# Design review: a minibinder against an ABC transporter ATP-binding protein

Target sequence: MITIKNLTVKAEGRKILDSINLEIKDREKVVLFGPNGCGKSTLFRVIMGMNEYKVAKGDVLVNGKSILSRSIDERVKLGLGYVAQKSVSIKGVTLEGLIDQYDLDYDKIKNIIDTLDIDSFLHRDINYNLSGGETKRLELFTLSLMDGIYTYLLDELDSGVDLENIGRISNYLKSISKDRSLVITTHTGAILQALKMDTAYVMLEGKIVCTRDPIETWECIKSGGYDNCVNCEKRKK

Starting binder, 79 residues: SSEYLKLYEKAAEELKDLLERMEALGMEDLPSYEIVENILENVEGLINGEIVYNPKIMEILVKLVKEQAEEAIEEAEAQ

Structure prediction before any mutation:
Amino acid sequence: MITIKNLTVKAEGRKILDSINLEIKDREKVVLFGPNGCGKSTLFRVIMGMNEYKVAKGDVLVNGKSILSRSIDERVKLGLGYVAQKSVSIKGVTLEGLIDQYDLDYDKIKNIIDTLDIDSFLHRDINYNLSGGETKRLELFTLSLMDGIYTYLLDELDSGVDLENIGRISNYLKSISKDRSLVITTHTGAILQALKMDTAYVMLEGKIVCTRDPIETWECIKSGGYDNCVNCEKRKK
Amino acid sequence: SSEYLKLYEKAAEELKDLLERMEALGMEDLPSYEIVENILENVEGLINGEIVYNPKIMEILVKLVKEQAEEAIEEAEAQ
């Protein structure tokens, strides 16, 4: 369980996140909507402990314990996995070469390869000269090789990915979400065409401005952009 | 202060030493040199908190790159 409590974050003297409150329950599928540049990736990078951000106020709790003093690798050991919007490129090592170093259940690995449809690029370098859709499927596969990851932070998996590959990614995510939490950021909400989400948050200008049903949120964004989400909060009840 | 930070710092030192050996053999323009530079950049990014990656996978990648570079050095020394 991850809890974000009144989190304010600065980079280069500018406030990037402003008083964020957000909760990710165990086995919950959370979608974070927002336009590009609103702070979605910054939130994930802060949760992972990347050094470019200063936490000015608030806290990030994993199972009730602050992680702000922990290094990136310590946070990974707490069960946090991250697929960045832009992937790390590794030259000179093929995906097949990496797999050969693992003493893994071959049937499990084959099933994941088939589900993600990555067999055709096993002989290519990790995240090098791949399409956007191929890279995202590869990143999910390499994350699957990690033991003890219980929360997946997935940054814009649907960006630059066609519907067929969104479907493949969604099928894989469904299979692992039974015992894991997923947090998916999206600008357009395309991932919701193929994956049922439990909770939606909307971020604008570094602030959480709405929390609603994911389908209702997506429909509001589709019909009138993010202005509709701001206006729905003016409906007092 | 993590166990992996110490491992990454050691790996970066070993990769820098490897690059120096390859430079002494005139290998700066070879793909094998670029491959070592690439993994060193990623290891340094992990040390500095600039990237996030699986520490167990990165350890394996460093091992494989070092093995490939040693093979390239042996080939260059045989010429």
């Amino acid at each position: 369980m991850i809890t974000i409590k009144n989190l304010t974050v600065k980079a280069e003297g500018r406030k990037i996140l402003d008083s964020i409150n957000l909760e990710i329950k165990d086995r919950e599928k959370v979608v974070l909507f927002g336009p590009n540049g609103c702070g979605k990736s910054t939130l994930f990078r802060v949760i992972m402990g990347m050094n470019e951000y200063k936490v000015a106020k608030g806290d990030v709790l994993v199972n009730g314990k602050s992680i702000l003093s922990r290094s990136i690798d310590e946070r990974v050991k707490l069960g946090l996995g991250y697929v960045a919007q832009k992937s790390v490129s590794i030259k000179g090592v093929t995906l097949e070469g990496l797999i050969d170093q693992y003493d893994l259940d071959y049937d499990k690995i084959k099933n994941i390869i088939d589900t993600l449809d990555i067999d055709s690029f096993l002989h290519r370098d990790i995240n090098y000269n791949l399409s956007g859709g191929e890279t995202k499927r590869l990143e999910l596969f390499t994350l699957s090789l990690m033991d003890g990851i219980y929360t997946y932070l997935l940054d814009e998996l649907d960006s630059g990915v066609d519907l067929e590959n969104i479907g493949r990614i969604s099928n894989y995510l469904k299979s692992i979400s039974k015992d894991r939490s997923l947090v998916i950021t999206t600008h357009t909400g395309a991932i919701l065409q193929a994956l049922k989400m439990d909770t939606a948050y909307v971020m604008l200008e570094g602030k959480i401005v709405c929390t609603r049903d994911p389908i209702e949120t997506w429909e509001c964004i589709k019909s009138g952009g993010y202005d509709n989400c701001v206006n729905c909060e003016k409906r007092k009840k | 202060s993590s166990e992996y930070l110490k491992l990454y710092e050691k790996a970066a030192e070993e990769l820098k030493d490897l690059l120096e050996r390859m430079e002494a053999l005139g290998m700066e323009d070879l793909p094998s040199y670029e491959i070592v530079e690439n993994i060193l950049e990623n290891v340094e990014g992990l040390i500095n908190g600039e990237i996030v990656y699986n520490p167990k996978i990165m350890e394996i990648l460093v091992k494989l790159v070092k093995e490939q570079a040693e093979e390239a050095i042996e080939e260059a020394e045989a010429q």

The site centred on a target loop running from V88 to V93. Binder helix 2 lay along it, with N38 and N42 hydrogen bonding to its backbone. The binder loop that followed reached a hydrophobic patch formed by target M48, M50, I72 and Y82, and binder helix 3 rested against target L98, Q101, Y102, T142 and M146.

All structures and outcomes here were computed, and none was measured in a laboratory. Each mutant was compared with its parent sequence, the best design up to that point.

## I57V

Introducing I57V gave tighter predicted binding. Near the start of binder helix 3, isoleucine had touched target L98, T142 and M146. Valine kept L98 and T142 and exchanged M146 for Y102. Nearby, binder N54 gained a hydrogen bond to the backbone of target T142, while binder P55 and K56 met target M146 and Y102, respectively. The smaller side chain may have let this stretch settle more closely. I57V was carried forward.

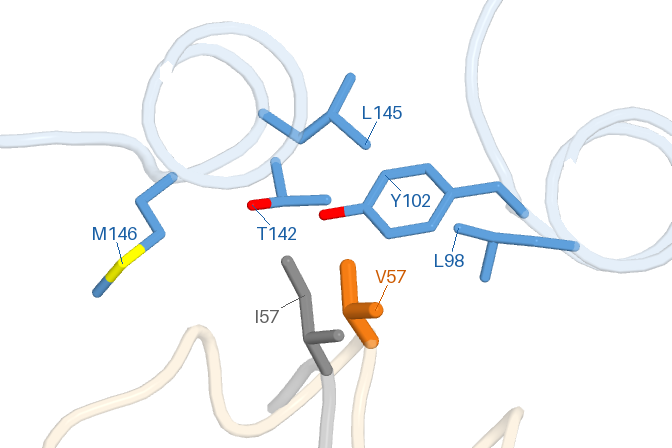
I57V beside target L98, Y102, T142, L145 and M146, with the old side chain in gray, the new one in orange and target residues in blue. The close-ups each come from a single predicted structure, whose polar contacts are dashed; the description keeps to bonds found in a majority of the models.

## Y53F

Y53F, when placed in the parent sequence, shifted predicted binding unfavorably. The tyrosine in the binder loop had rested on target V88 and T142. Phenylalanine kept only V88, although binder V57 gained a contact with target L145. Since the two side chains differ only by a hydroxyl, the polar tip of the ring probably helped to seat it. Y53 stayed.

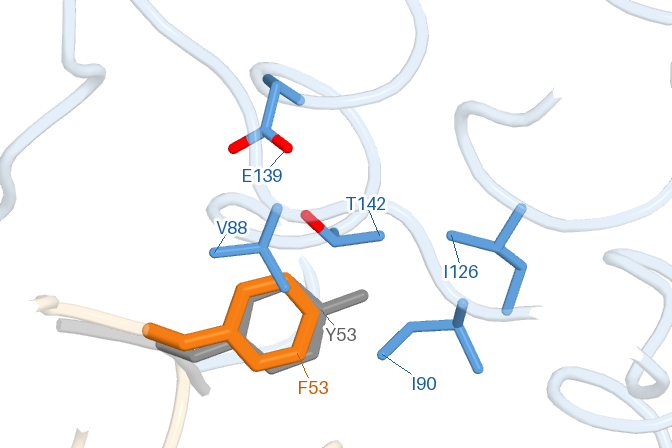
Y53F with target V88, I90, I126, E139 and T142.

## L30E

According to the prediction, L30E made the binder no better or worse at holding the target. Neither leucine nor glutamate made a lasting target contact from this binder loop position, which plausibly explains why the added charge mattered so little. The mutation was not kept.

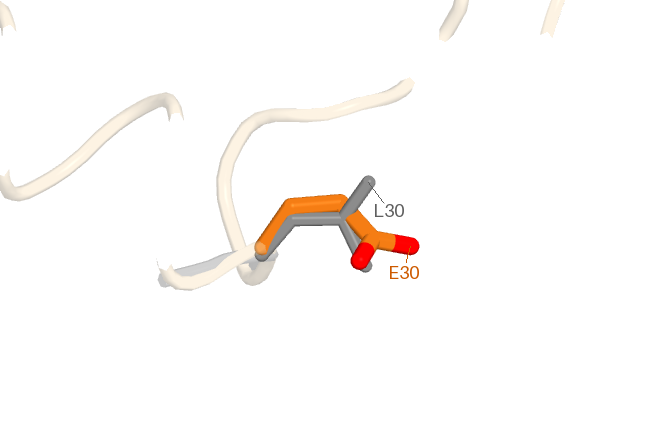
L30E, with no target residue near enough to be drawn.

## I39L

With I39L introduced, modelled binding held steady. In binder helix 2, isoleucine had sat against target I90, whereas leucine only grazed it. A hydrophobic side chain of the same size apparently served well enough despite its different branching. The parent sequence retained I39.

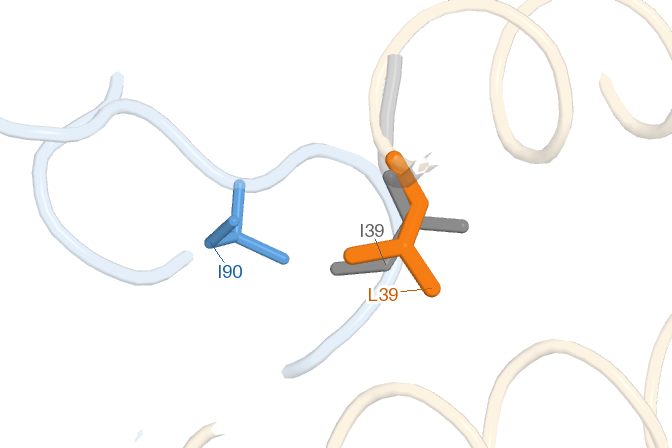
I39L next to target I90.

## I39A

Placed in the parent sequence, I39A moved predicted binding in an unfavorable direction. Alanine lost the contact with target I90. Read alongside the tolerated leucine, this suggested that the position needed hydrophobic bulk, either to cover I90 or to support the binder's own helices. The mutation was dropped.

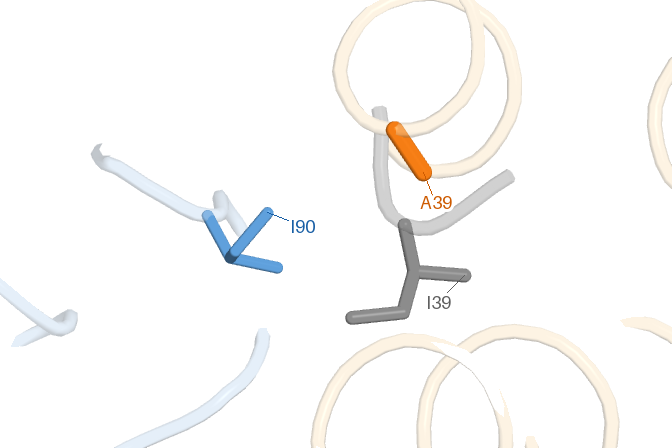
I39A next to target I90.

## K63S

By the prediction, K63S left the binder's hold on the target about the same. The lysine in binder helix 3 had donated a hydrogen bond to target Q101, and the shorter serine made no consistent contact. That bond seems to have contributed little, as is common when a flexible side chain can bond to water instead. The parent sequence was unchanged.

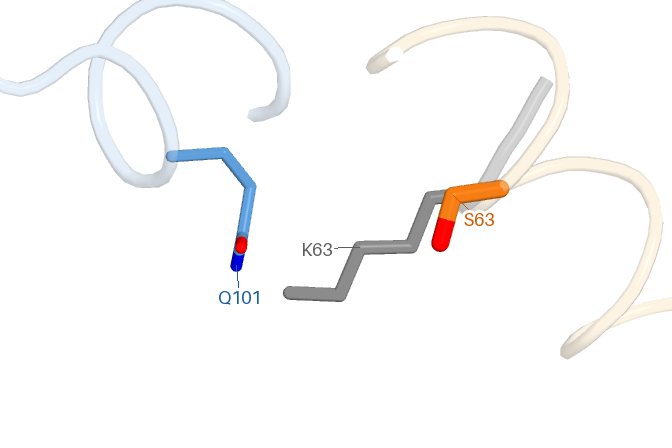
K63S with target Q101.

## V52Y/K63R

Introducing V52Y/K63R led to tighter computed binding. In the binder loop, tyrosine kept valine's contacts with target M48, M50 and Y82 but gave up I72. In helix 3, arginine hydrogen bonded to target Q101, as lysine had. Binder P55 moved from target M146 to I72 and D73, binder N54 lost its bond to the target T142 backbone, and binder K56 left target Y102.

An aromatic ring suits a patch of methionines and tyrosine, and position 63 had been indifferent to serine, so V52Y is a plausible contributor. Neither mutation was tested alone, however, and the gain belongs to the pair. Both were carried forward.

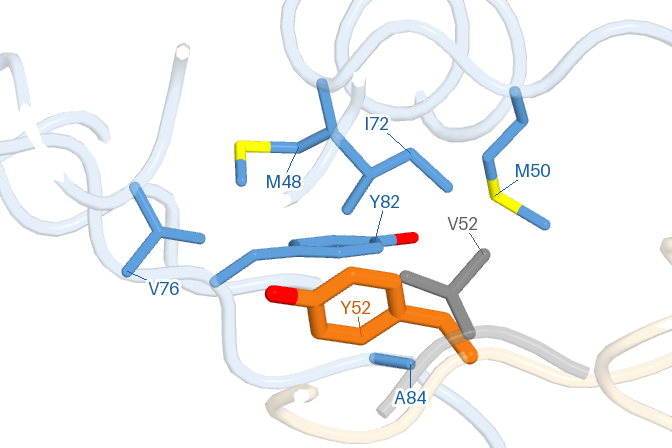
V52Y with target M48, M50, I72, V76, Y82 and A84, the old binder overlaid on the new pose.

## G49M

G49M, set into the parent sequence, shifted predicted binding sharply for the worse. The glycine in the binder loop had only brushed target M50 and E52, and methionine lay against target K86 instead. Binder N42, L46 and K56 gained contacts with target I90, V88 and Y102, respectively, while binder P55 lost target I72 and D73, and binder L61 lost target I90.

Glycine allows backbone angles and close approaches that other residues resist, so a long side chain may have disturbed how the whole loop sat. G49 was retained.

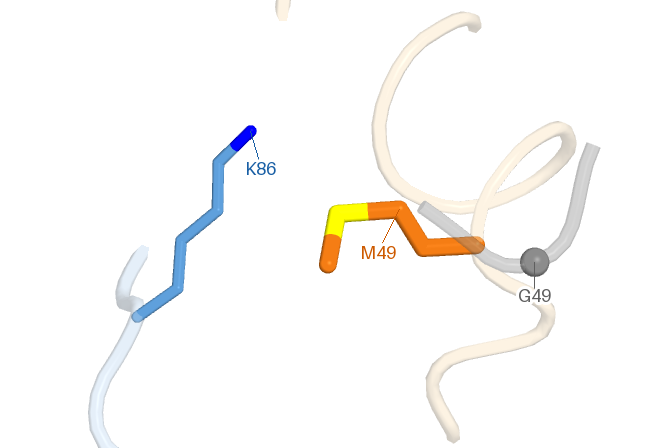
G49M beside target K86.

## E34L/Q68M

According to the prediction, E34L/Q68M made the binder worse at holding the target. E34 in binder helix 2 had formed a salt bridge with target K91, which leucine scarcely reached. Q68 in binder helix 3 had hydrogen bonded to the backbone of target G92, whereas methionine found no stable partner. Binder I51 gained a contact with target K86. Losing polar anchors on the target loop was the likely cost, though the share of each mutation is unknown. Neither was kept.

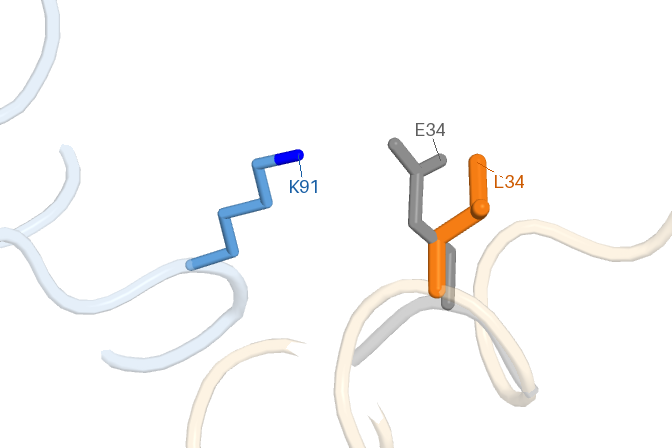
E34L with target K91.

## L46I

When L46I was introduced, predicted binding remained steady. This position in binder helix 2 had no persistent target contact before or after, and exchanging similar hydrophobic residues presumably left the fold intact. The parent sequence kept L46.

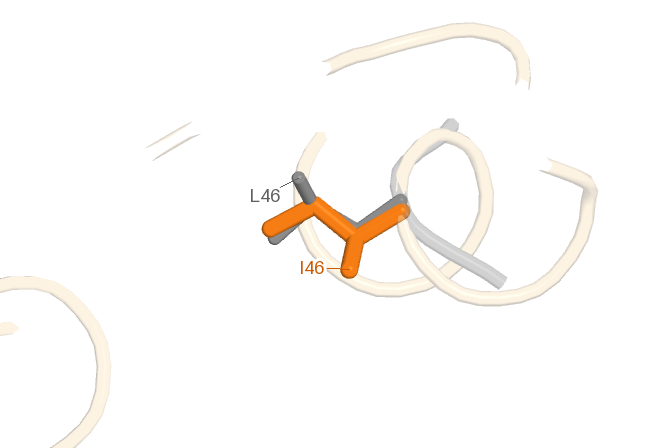
L46I, with no target residue close enough to show.

## L61A

In the parent sequence, L61A shifted modelled binding favorably. The leucine in binder helix 3 had touched target I90 and V93, and alanine kept only I90. Binder Y53, however, gained a contact with target I90 and hydrogen bonds to target N127 and E139, while binder P55 left target I72 and D73.

Removing bulk probably made room for the tyrosine to reach polar partners, a reading consistent with the earlier cost of removing its hydroxyl. L61A was carried forward.

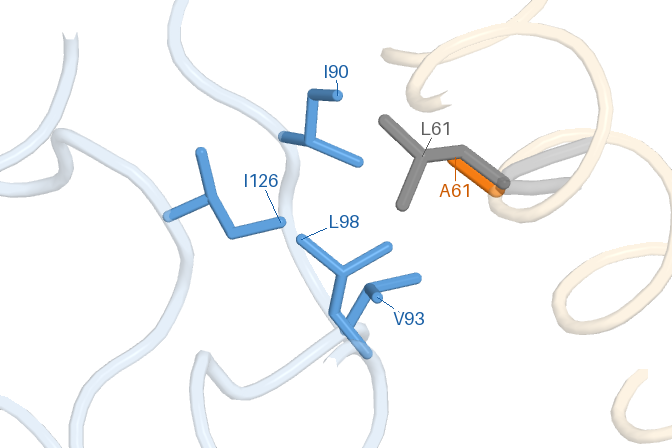
L61A among target I90, V93, L98 and I126.

## E34I/I60L

The prediction for E34I/I60L was a poorer hold on the target. Isoleucine at binder position 34 still touched target K91 but could not form the salt bridge. In binder helix 3, L60 met the same target residues as I60, namely L98, Q101 and Y102. Binder E3 gained a backbone hydrogen bond with target D73, though this brought like charges together. Binder I51, P55 and K56 lost target V88, V76 and M146, respectively.

Both mutants lacking E34 had now fared worse, which pointed to the salt bridge, but each carried a second mutation that could have been responsible. The pair was dropped.

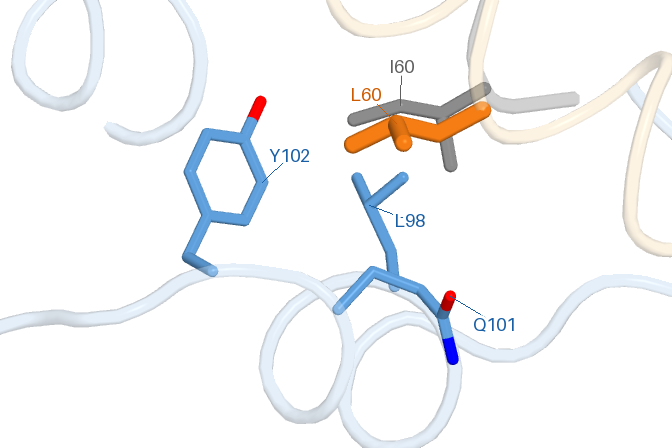
I60L against target L98, Q101 and Y102.

## L64N

Introducing L64N produced looser predicted binding. Leucine in binder helix 3 had lain against target V93 and Q101, whereas asparagine offered only a hydrogen bond to Q101. Binder Y52 also moved from target M48 and M50 to V76, and binder Y4 lost target I72. New backbone hydrogen bonds from binder S1 to target D73 and from binder E50 to target R45 evidently did not compensate. Nonpolar cover over target V93 appeared to be worth more than an added polar bond. L64 stayed.

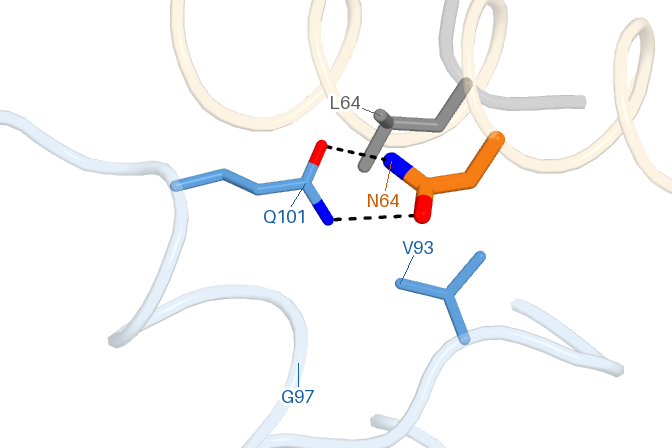
L64N with target V93, G97 and Q101.

## N54H/K56W

N54H/K56W, when placed in the parent sequence, left computed binding where it was. In the binder loop, histidine replaced asparagine's bond to the target T142 backbone with one to E139, and touched target T142 and M146. In binder helix 3, tryptophan met target D73 and K77, where lysine had met Y102 and M146. Binder M58 gained target I90, but binder Y53 lost its bond to target N127. These gains and losses may have cancelled, and the pair was not adopted.

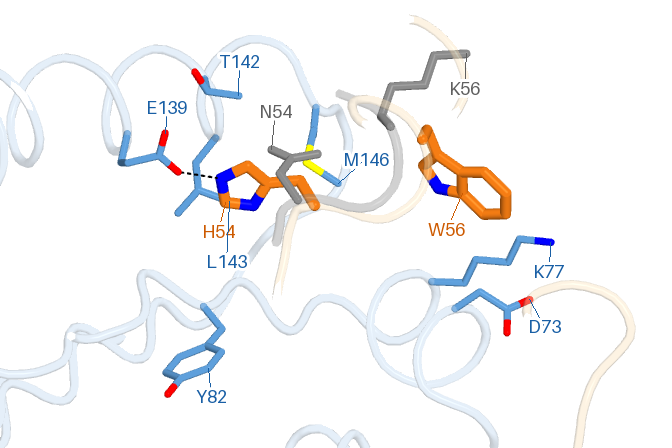
N54H/K56W with target D73, K77, Y82, E139, T142, L143 and M146.

## E50Y/V57W

As predicted by the model, E50Y/V57W weakened the binder's hold on the target. E50 in the binder loop had only skimmed target R45, whereas tyrosine made a backbone hydrogen bond with it and touched target N51 and E52. Tryptophan at binder position 57 kept target L98 and T142 and added L95, Y102, F141 and L145. Binder N48 and G49 gained backbone bonds to target N51, and binder Y52 reached target V76.

Against these gains, binder Y53 lost its hydrogen bonds to target N127 and E139, and binder Y4 lost target I72. The bulky tryptophan may have displaced Y53, which would fit the earlier benefit of shrinking position 57, but its effect was not isolated. Neither mutation was kept.

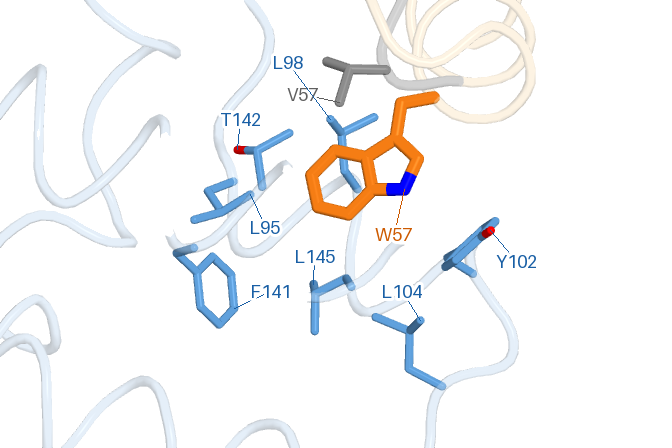
V57W among target L95, L98, Y102, L104, F141, T142 and L145.

## The final design

The best design overall was the L61A mutant, which carried V52Y/I57V/L61A/K63R relative to the start. Its predicted binding was far better than that of the starting binder, and its interface was modelled with confidence.

Final sequence: SSEYLKLYEKAAEELKDLLERMEALGMEDLPSYEIVENILENVEGLINGEIYYNPKVMEIAVRLVKEQAEEAIEEAEAQ

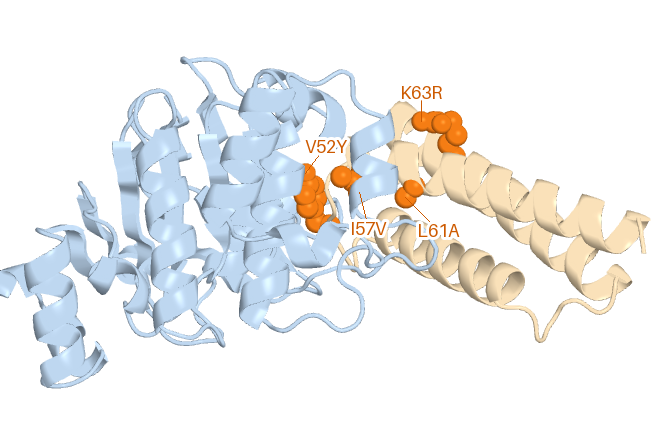
The whole final complex, with the target in pale blue, the binder in pale orange and side chains that differ from the start as orange spheres.

## What this target wants from a binder

Along the target's V88 to V93 loop, the predictions favor polar anchors combined with hydrophobic cover. Binder N38, N42 and Q68 hydrogen bonded to its backbone, and binder E34 paired with target K91. The asparagines were never varied, and E34 and Q68 were changed only in double mutants. The evidence for hydrophobic cover was more direct: binder position 39 favored isoleucine or leucine over alanine, and position 64 favored leucine over asparagine.

In the binder loop, the predictions favor glycine at 49 and tyrosine at 53, with room to reach target N127 and E139. Tyrosine at 52, against target M48, M50 and Y82, was favored together with arginine at 63. In binder helix 3, small nonpolar side chains did best at 57 and 61, valine and alanine respectively. Binder positions 30, 46 and 63 tolerated the single substitutions tried.

The predictions argue against bulk at binder position 49, removing the hydroxyl of binder Y53, and making the polar anchors hydrophobic. They also warn against enlarging side chains simply to touch more of the target, since both single mutations that improved predicted binding made a side chain smaller.